# Refining a minibinder against a SAM-dependent methyltransferase

The target is a SAM-dependent methyltransferase from Phycisphaerales.

Target sequence: MPTAELSRVPSGVMPNPTIPPPPGRGGDLDAWLDRFEAIYRDAAGDVGRIPWAHAQPCPWLITWLNAEAPNLVRAGARAAVVGCGLGQDACALLERGYEVTAFDACASAIDWAKALHPDAADAFFQADLLNLPGRLIGRFDLVVEVHTIQSVPPACWGRLADGMVSLLSHRGVLVAIARGREEGAAGAGSEGPPWPLTKRELTGLMTDRGLAPVRPLDAFTDESANPALRLRGAFKRV

Starting binder: QDVVIRFNNISPELILEFERYIEERVSELLKDDEDDDLIISIYHSPEDRSVIIRMNEKVFEKFKKNGLIEKLMKYLEERS

Folding the sequences together gives this model.
């Protein structure tokens, strides 16, 4: 027989730890968010001081948006960009006619994104995937995740994925792009960020939440000066 | 303080369907409310055969006023 239990707990998300929390606990996420906030703040407007930032949107997102998105997502759809950073990917969606909501847990990233993209400033706001405004639940036909899951330790991935999937409408598509690693490679314990994902890990995060890949995930090595395995997948509710 | 509602003893094959039902009800309830302090998380624990809603007091008051907890239990009971 199904039952319901009600309890009260301390409110969850306060970015403030001065002492690193143990791995695998909620405090780990807060400590990592504080570190990212500090990196954005200390960069003082210099994009070159942000290790993951680029002047251009993710090229593998762009190729997917041009070649595949029109067959999967209606024109002018509501799109969410989670962990939007400095906003380059969000602007790429805006240029393609999507209604964009872009957010990042780091307030300094959002302030910076608005300054970089003043004509798009209304698309950006500070929000936390673990504590979403209720007006966003189930609202998006496209959710874009570029390198956000892997910015935190593996123990936190499930809860971030819960947040991302909760944004999807019934017909929603989630596109995820990540630095990858080969199956069977040593775990991601102390080597991040980024914590690279295997195909199985990325797929499992989504299939455990009722999504299925629209086709087999892409896995390829980019041709940069520092080659790395890349993964790209699109997922729909089943 | 946040309010947590844990729905337990859910048939494994119903877990994801119920989570979707909750998301739909929440979207209908909150989609037109511009108050960004209406904070909610919805997730599941397959190991515990449960679905969990964590919300702040503002959202909980809306759940109560709209009989949403009773509606969610009725959904489960009708399918168990």
């Amino acid at each position: 027989m199904p039952t319901a239990e009600l309890s009260r707990v301390p409110s969850g998300v306060m970015p403030n730890p001065t002492i690193p929390p143990p791995p695998g606990r909620g405090g780990d996420l807060d400590a990592w968010l504080d570190r990212f906030e500090a990196i954005y703040r200390d960069a003082a407007g210099d994009v070159g001081r942000i290790p993951w930032a680029h002047a251009q949107p993710c090229p593998w997102l762009i190729t997917w948006l041009n070649a595949e998105a029109p067959n999967l997502v209606r024109a002018g759809a509501r799109a969410a960009v989670v962990g939007c950073g400095l906003g380059q990917d969000a602007c790429a969606l805006l240029e393609r006619g999507y209604e964009v909501t872009a957010f990042d847990a780091c307030a300094s990233a959002i302030d910076w994104a608005k300054a970089l993209h003043p004509d798009a400033a209304d698309a950006f706001f500070q929000a936390d995937l673990l504590n979403l405004p209720g007006r966003l639940i189930g609202r998006f036909d496209l959710v874009v995740e570029v390198h956000t899951i892997q910015s935190v330790p593996p123990a936190c991935w499930g809860r971030l994925a819960d947040g991302m999937v909760s944004l999807l409408s019934h017909r929603g598509v989630l596109v995820a792009i990540a630095r990858g690693r080969e199956e069977g490679a040593a775990g991601a314990g102390s080597e991040g960020p980024p914590w690279p994902l295997t195909k199985r890990e990325l797929t499992g995060l989504m299939t455990d939440r009722g999504l299925a890949p629209v086709r087999p995930l892409d896995a390829f090595t980019d041709e940069s000066a520092n080659p790395a395995l890349r993964l790209r997948g699109a997922f729909k509710r089943v | 303080q946040d309010v947590v509602i844990r729905f337990n003893n859910i048939s494994p094959e119903l877990i994801l369907e119920f989570e979707r039902y909750i998301e739909e009800r929440v979207s209908e309830l909150l989609k037109d409310d511009e108050d960004d302090d209406l904070i909610i998380s919805i997730y599941h624990s397959p190991e515990d055969r449960s679905v969990i809603i964590r919300m702040n007091e503002k959202v909980f008051e809306k759940f109560k006023k709209n009989g949403l907890i009773e509606k969610l239990m009725k959904y489960l009971e009708e399918r168990s």

All structures and binding effects described here are computed, and none has been measured.

## 1. Ser27Thr and Asp36Asn

The mutant carrying Ser27Thr and Asp36Asn is strongly disfavored by the calculation relative to the starting design. Originally, Ser27 in the binder's first helix hydrogen-bonds to the backbone of target Ile137, while binder loop residue Asp36 rests on target Pro133 and forms a salt bridge with Arg135. The mutant cannot be placed reliably, so the lost charge and the added methyl group are only suspects.

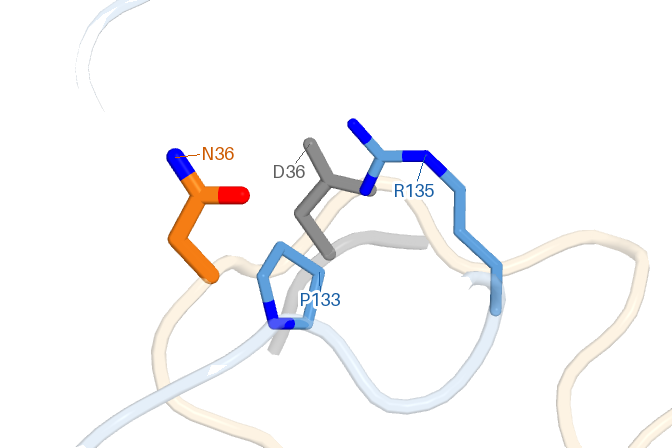
Asp36Asn beside target Pro133 and Arg135, with the old side chain gray, the new one orange and target residues blue. Throughout, dashed lines are the polar contacts of just the one model drawn; only those that persist from model to model count as bonds in the text.

## 2. Leu16Trp and Tyr43Asp

With Leu16Trp and Tyr43Asp, predicted affinity decreases sharply. In the first helix, tryptophan keeps leucine's contact with target Arg209 and also reaches Gly210 and Val238. In the second strand, however, a ring lying against target Arg159 and Asp162 becomes a carboxylate near Asp162, where repulsion is likely.

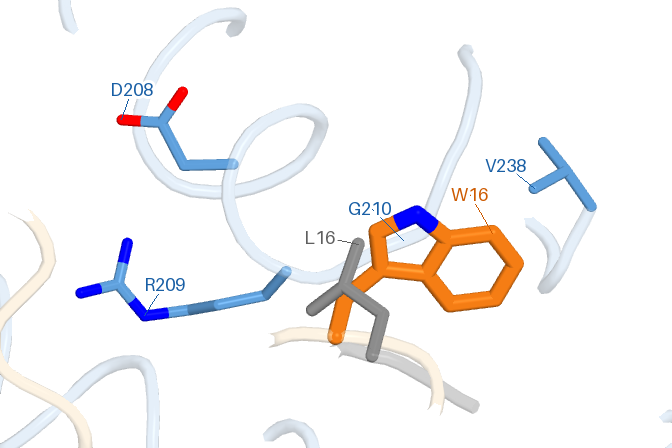
Leu16Trp with target Asp208, Arg209, Gly210 and Val238.

## 3. Asp36Ala and Leu76Tyr

Combining Asp36Ala with Leu76Tyr is expected to hurt badly. Alanine cannot make the salt bridge to target Arg135, and tyrosine adds bulk where the binder's third helix meets target Pro2. No trustworthy pose emerges, though both mutants lacking Asp36 fare poorly, hinting that its charge matters.

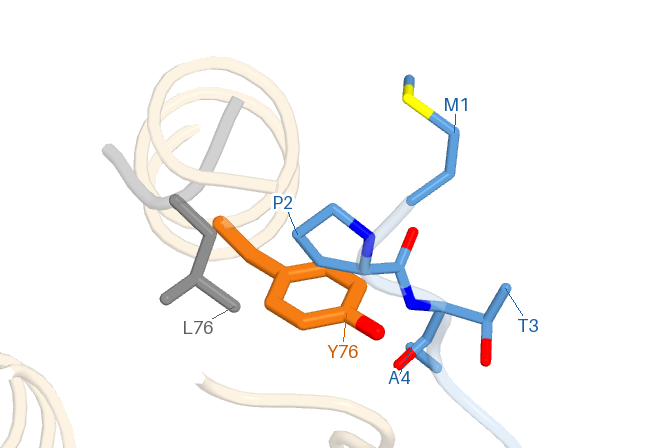
Leu76Tyr laid onto the earlier pose, near target Met1 through Ala4.

## 4. Gln1Met and Asn8Lys

With Gln1Met and Asn8Lys, predicted affinity increases, making this the best design so far. At the binder's N-terminus, glutamine only grazes the target, whereas methionine lies along target Arg8, Val9 and Pro10 and hydrogen-bonds through its backbone to Ser11. In the first strand, Lys8 preserves the backbone pairing with target Thr3 and adds a salt bridge to Glu5. Either swap could supply the gain, and both are carried forward.

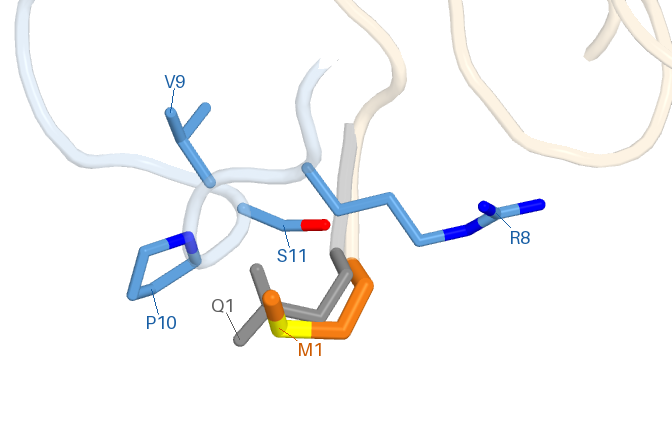
Gln1Met alongside target Arg8, Val9, Pro10 and Ser11.

## 5. Phe7His and Ile39Ala

The Phe7His and Ile39Ala mutant is far inferior by the score. In the first strand, histidine retains the contact with target Ala4 and adds Pro2, while the loop alanine still touches target Asn131. Yet binder Lys8 loses its salt bridge, and binder Asn9 its hydrogen bond to target Met1. The polar ring may unsettle the strand, or alanine may support the loop poorly.

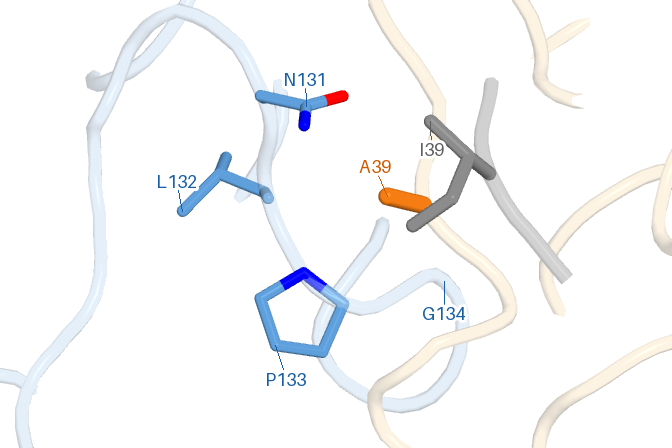
Ile39Ala beside target Asn131 through Gly134.

## 6. Glu23Asp and Ile39Val

Glu23Asp and Ile39Val each remove just one carbon, and predicted affinity decreases steeply. Glu23, in the first helix, lies against target Ile137 and Ser166 and pairs with Arg237, but aspartate holds none of these contacts. Valine likewise lets go of target Asn131, and binder Arg20, Lys31 and Asp36 lose packing too. Side-chain reach may matter here.

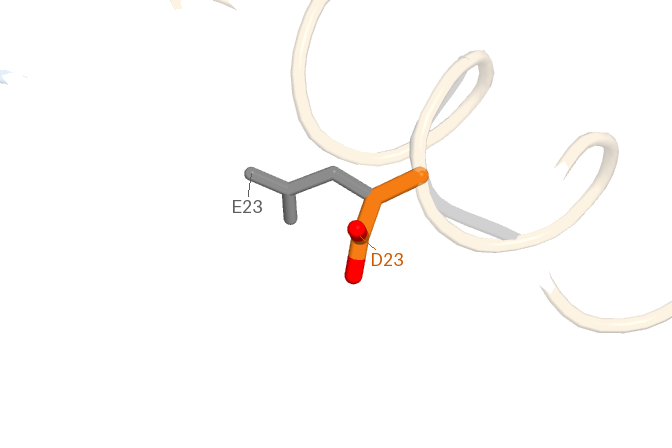
Glu23Asp with the old binder laid onto the new pose and no target residue near enough to draw.

## 7. Met1Phe and Lys31Trp

The calculation strongly disfavors Met1Phe with Lys31Trp. Phenylalanine stays on target Val9 and Pro10 but gives up Arg8. At loop position 31, tryptophan still touches target Arg139 and removes a close pair of positive charges. These modest changes do not explain so large a penalty.

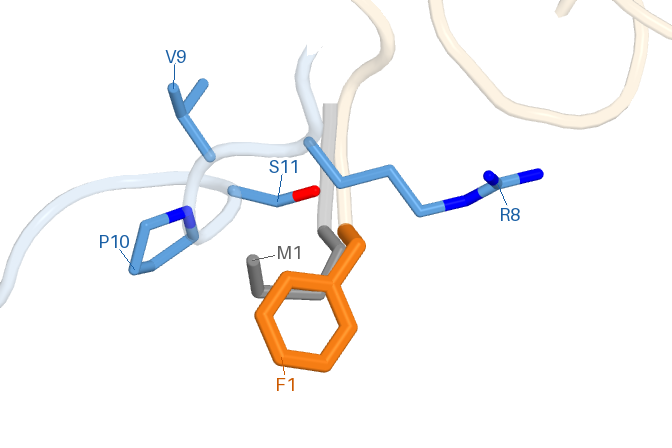
Met1Phe with target Arg8 through Ser11.

## 8. Met73Tyr and Ser80Trp

Together, Met73Tyr and Ser80Trp are expected to hurt. Met73, in the third helix, covers target Pro2, Thr3 and Ala4, whereas tyrosine gains a hydrogen bond to the Pro2 backbone but loses Ala4. The C-terminal tryptophan adds target Met1 to serine's contact with Pro2. Rigid rings may fit this extended segment less comfortably.

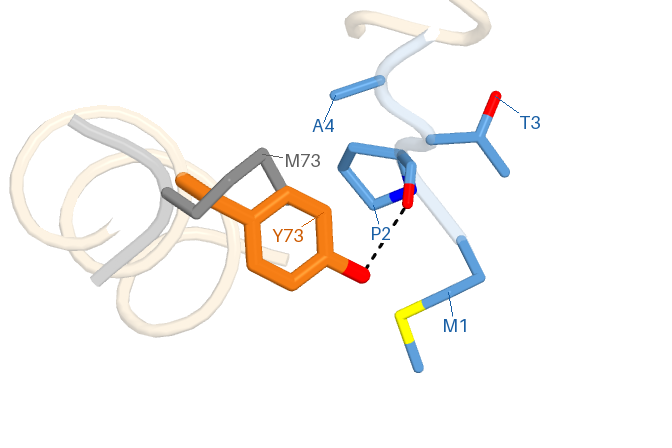
Met73Tyr against target Met1 through Ala4.

## 9. Ile5Trp and Arg20Tyr

Swapping in Ile5Trp and Arg20Tyr gives a mutant that is inferior by the score. The first-strand tryptophan keeps target Leu6 and adds Ala4, and the first-helix tyrosine meets target Arg237 without arginine's like charge. However, binder Asn9 and Met73 lose contacts with target Met1 and Pro2, respectively, so the bulkier strand may disturb its neighbors.

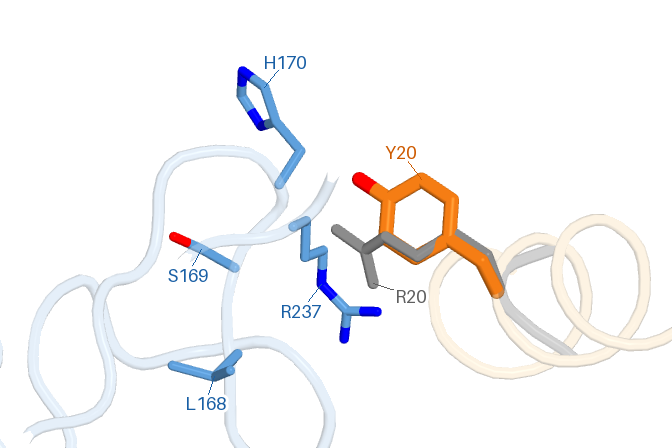
Arg20Tyr near target Leu168, Ser169, His170 and Arg237.

## 10. Leu16Asn and Arg20Phe

Leu16Asn with Arg20Phe is favored by the calculation, and both swaps join the best design so far. Binder Asn16 stays against target Arg209, adds Gly210 and hydrogen-bonds to the Asp208 backbone. Phe20 sits against target His170 and Arg237, plausibly preserving packing while relieving repulsion between arginines. Binder Ser41 also gains a hydrogen bond to target Arg159. The two swaps' contributions cannot be separated.

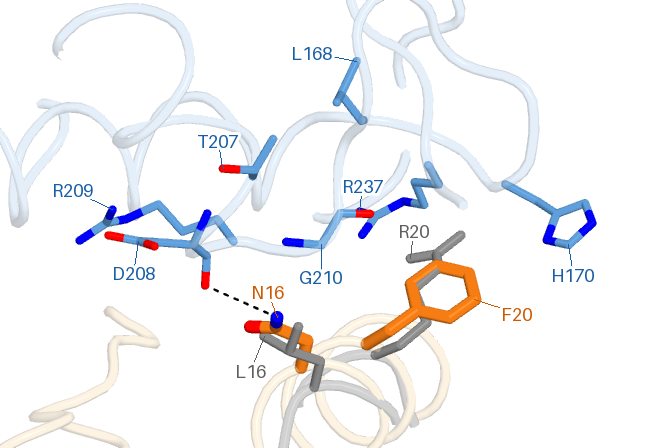
Leu16Asn and Arg20Phe among target His170, Asp208, Arg209, Gly210 and Arg237.

## 11. Tyr43Phe and Ser45Leu

Tyr43Phe and Ser45Leu, both in the second strand, leave predicted affinity essentially unchanged and are not kept. Phenylalanine still contacts target Arg159 and Asp162 but loses target Asn16 and a hydrogen bond to the Pro15 backbone. Leucine, replacing a serine with no steady partner, only brushes target Pro20. The ring at position 43 seems to matter more than its hydroxyl.

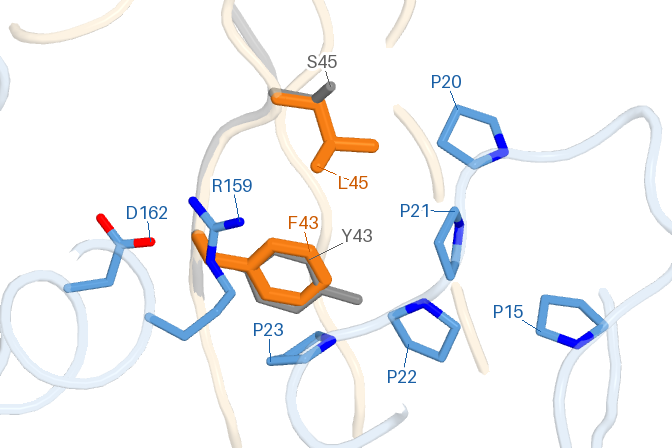
Tyr43Phe and Ser45Leu near target Pro15, Pro20, Arg159 and Asp162.

## 12. Asn9Phe and Leu38Thr

The loop swaps Asn9Phe and Leu38Thr are expected to hurt severely. Beforehand, binder Asn9 only skims the target's first three residues, and Leu38 makes a backbone hydrogen bond with target Gly134. Threonine's branching might distort that loop, but the mutant's placement is too uncertain to tell.

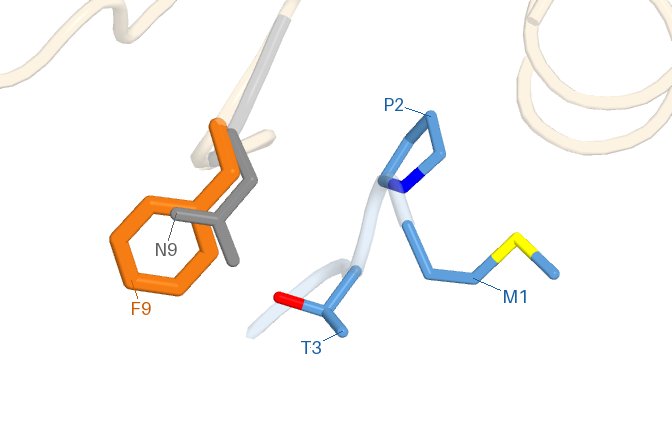
Asn9Phe laid onto the earlier pose, beside target Met1, Pro2 and Thr3.

## 13. Lys8Asn and Lys31Ser

On introducing Lys8Asn and Lys31Ser, predicted affinity decreases. Asparagine keeps the backbone pairing with target Thr3 but forfeits the packing and salt bridge with Glu5, while serine still touches target Arg139. This fits a useful role for Lys8, although the second swap prevents a clean test.

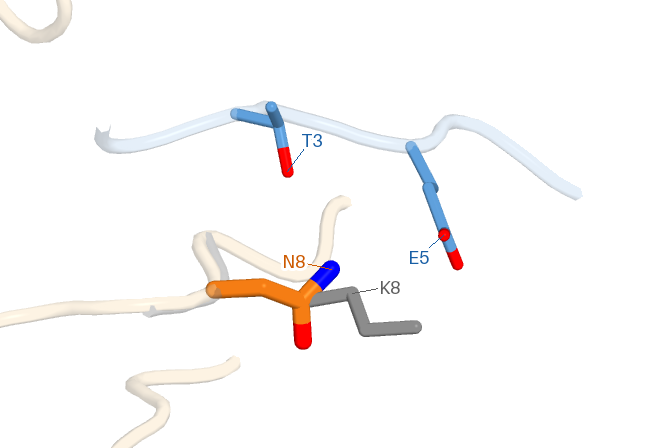
Lys8Asn opposite target Thr3 and Glu5.

## 14. Glu23Ile and Tyr43Trp

The Glu23Ile and Tyr43Trp mutant is superior by the score, and both swaps are kept. Isoleucine holds target Ile137 and Ser166 with a nonpolar surface that should suit Ile137. It cannot pair with target Arg237, but binder Glu24 takes over that salt bridge, while Phe20 trades target His170 for Val165 and Gly210. Tryptophan retains only target Asp162 among tyrosine's partners. The gain may therefore come from a better-seated helix, though neither swap is tested alone.

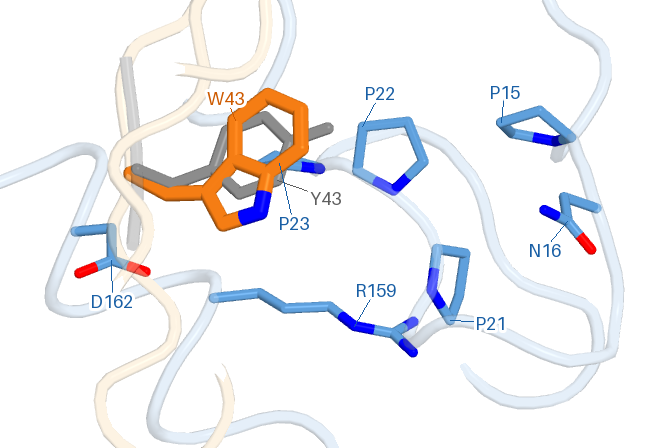
Tyr43Trp near target Pro15, Asn16, Arg159 and Asp162.

## 15. Asn9Gly and Ile39Leu

Asn9Gly with Ile39Leu is about neutral in the calculation, so neither is adopted. Glycine, like asparagine, hardly engages the target's N-terminus. Leucine keeps target Asn131 and adds Pro133, without evident net benefit.

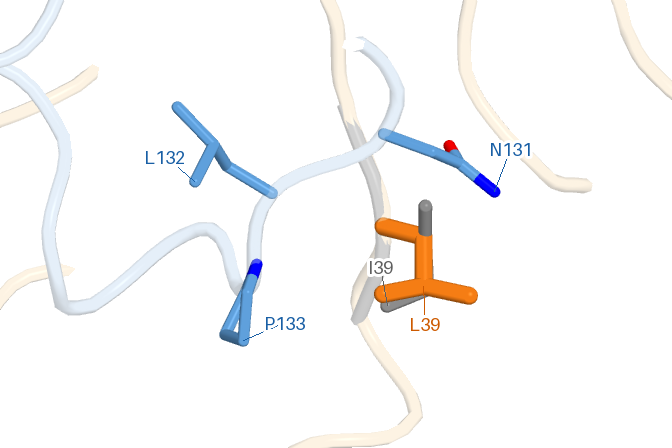
Ile39Leu beside target Asn131, Leu132 and Pro133.

## The final design

The best design overall is mutant 14, carrying Gln1Met, Asn8Lys, Leu16Asn, Arg20Phe, Glu23Ile and Tyr43Trp. It is far superior to the start by the score, and its interface is predicted with confidence.

Final binder: MDVVIRFKNISPELINEFEFYIIERVSELLKDDEDDDLIISIWHSPEDRSVIIRMNEKVFEKFKKNGLIEKLMKYLEERS

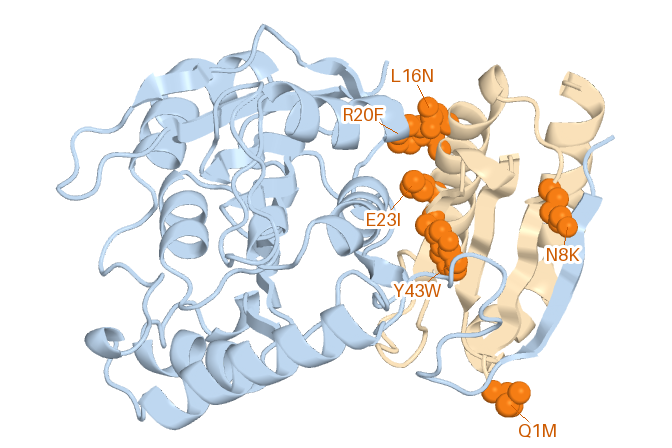
The final complex, with the target pale blue, the binder pale orange and the changed side chains as orange spheres.

## What this target wants

The predictions favor a binder strand that pairs backbone to backbone with target Thr3 through Val9. It works best with a flexible hydrophobic methionine at position 1 and a lysine at 8 facing target Glu5, with binder Met73 covering target Pro2 through Ala4.

Along the first helix, they favor a small hydrogen-bonding residue at 16, phenylalanine at 20 beside target Arg237, isoleucine at 23 against target Ile137, and an acid at 24 to pair with that arginine. Further on, the preferred designs keep Ser27, Asp36 opposite target Arg135, and backbone bonds from positions 38 and 40 to target Gly134 and Leu132. They also have isoleucine or leucine at 39 and an aromatic ring at 43.

The predictions argue against an acid at 43, neutralizing 36, aspartate at 23, a shorter side chain at 39, and new aromatic bulk at 1, 5, 73, 76 or 80. Because every mutant carries two swaps, each single-position preference remains an inference.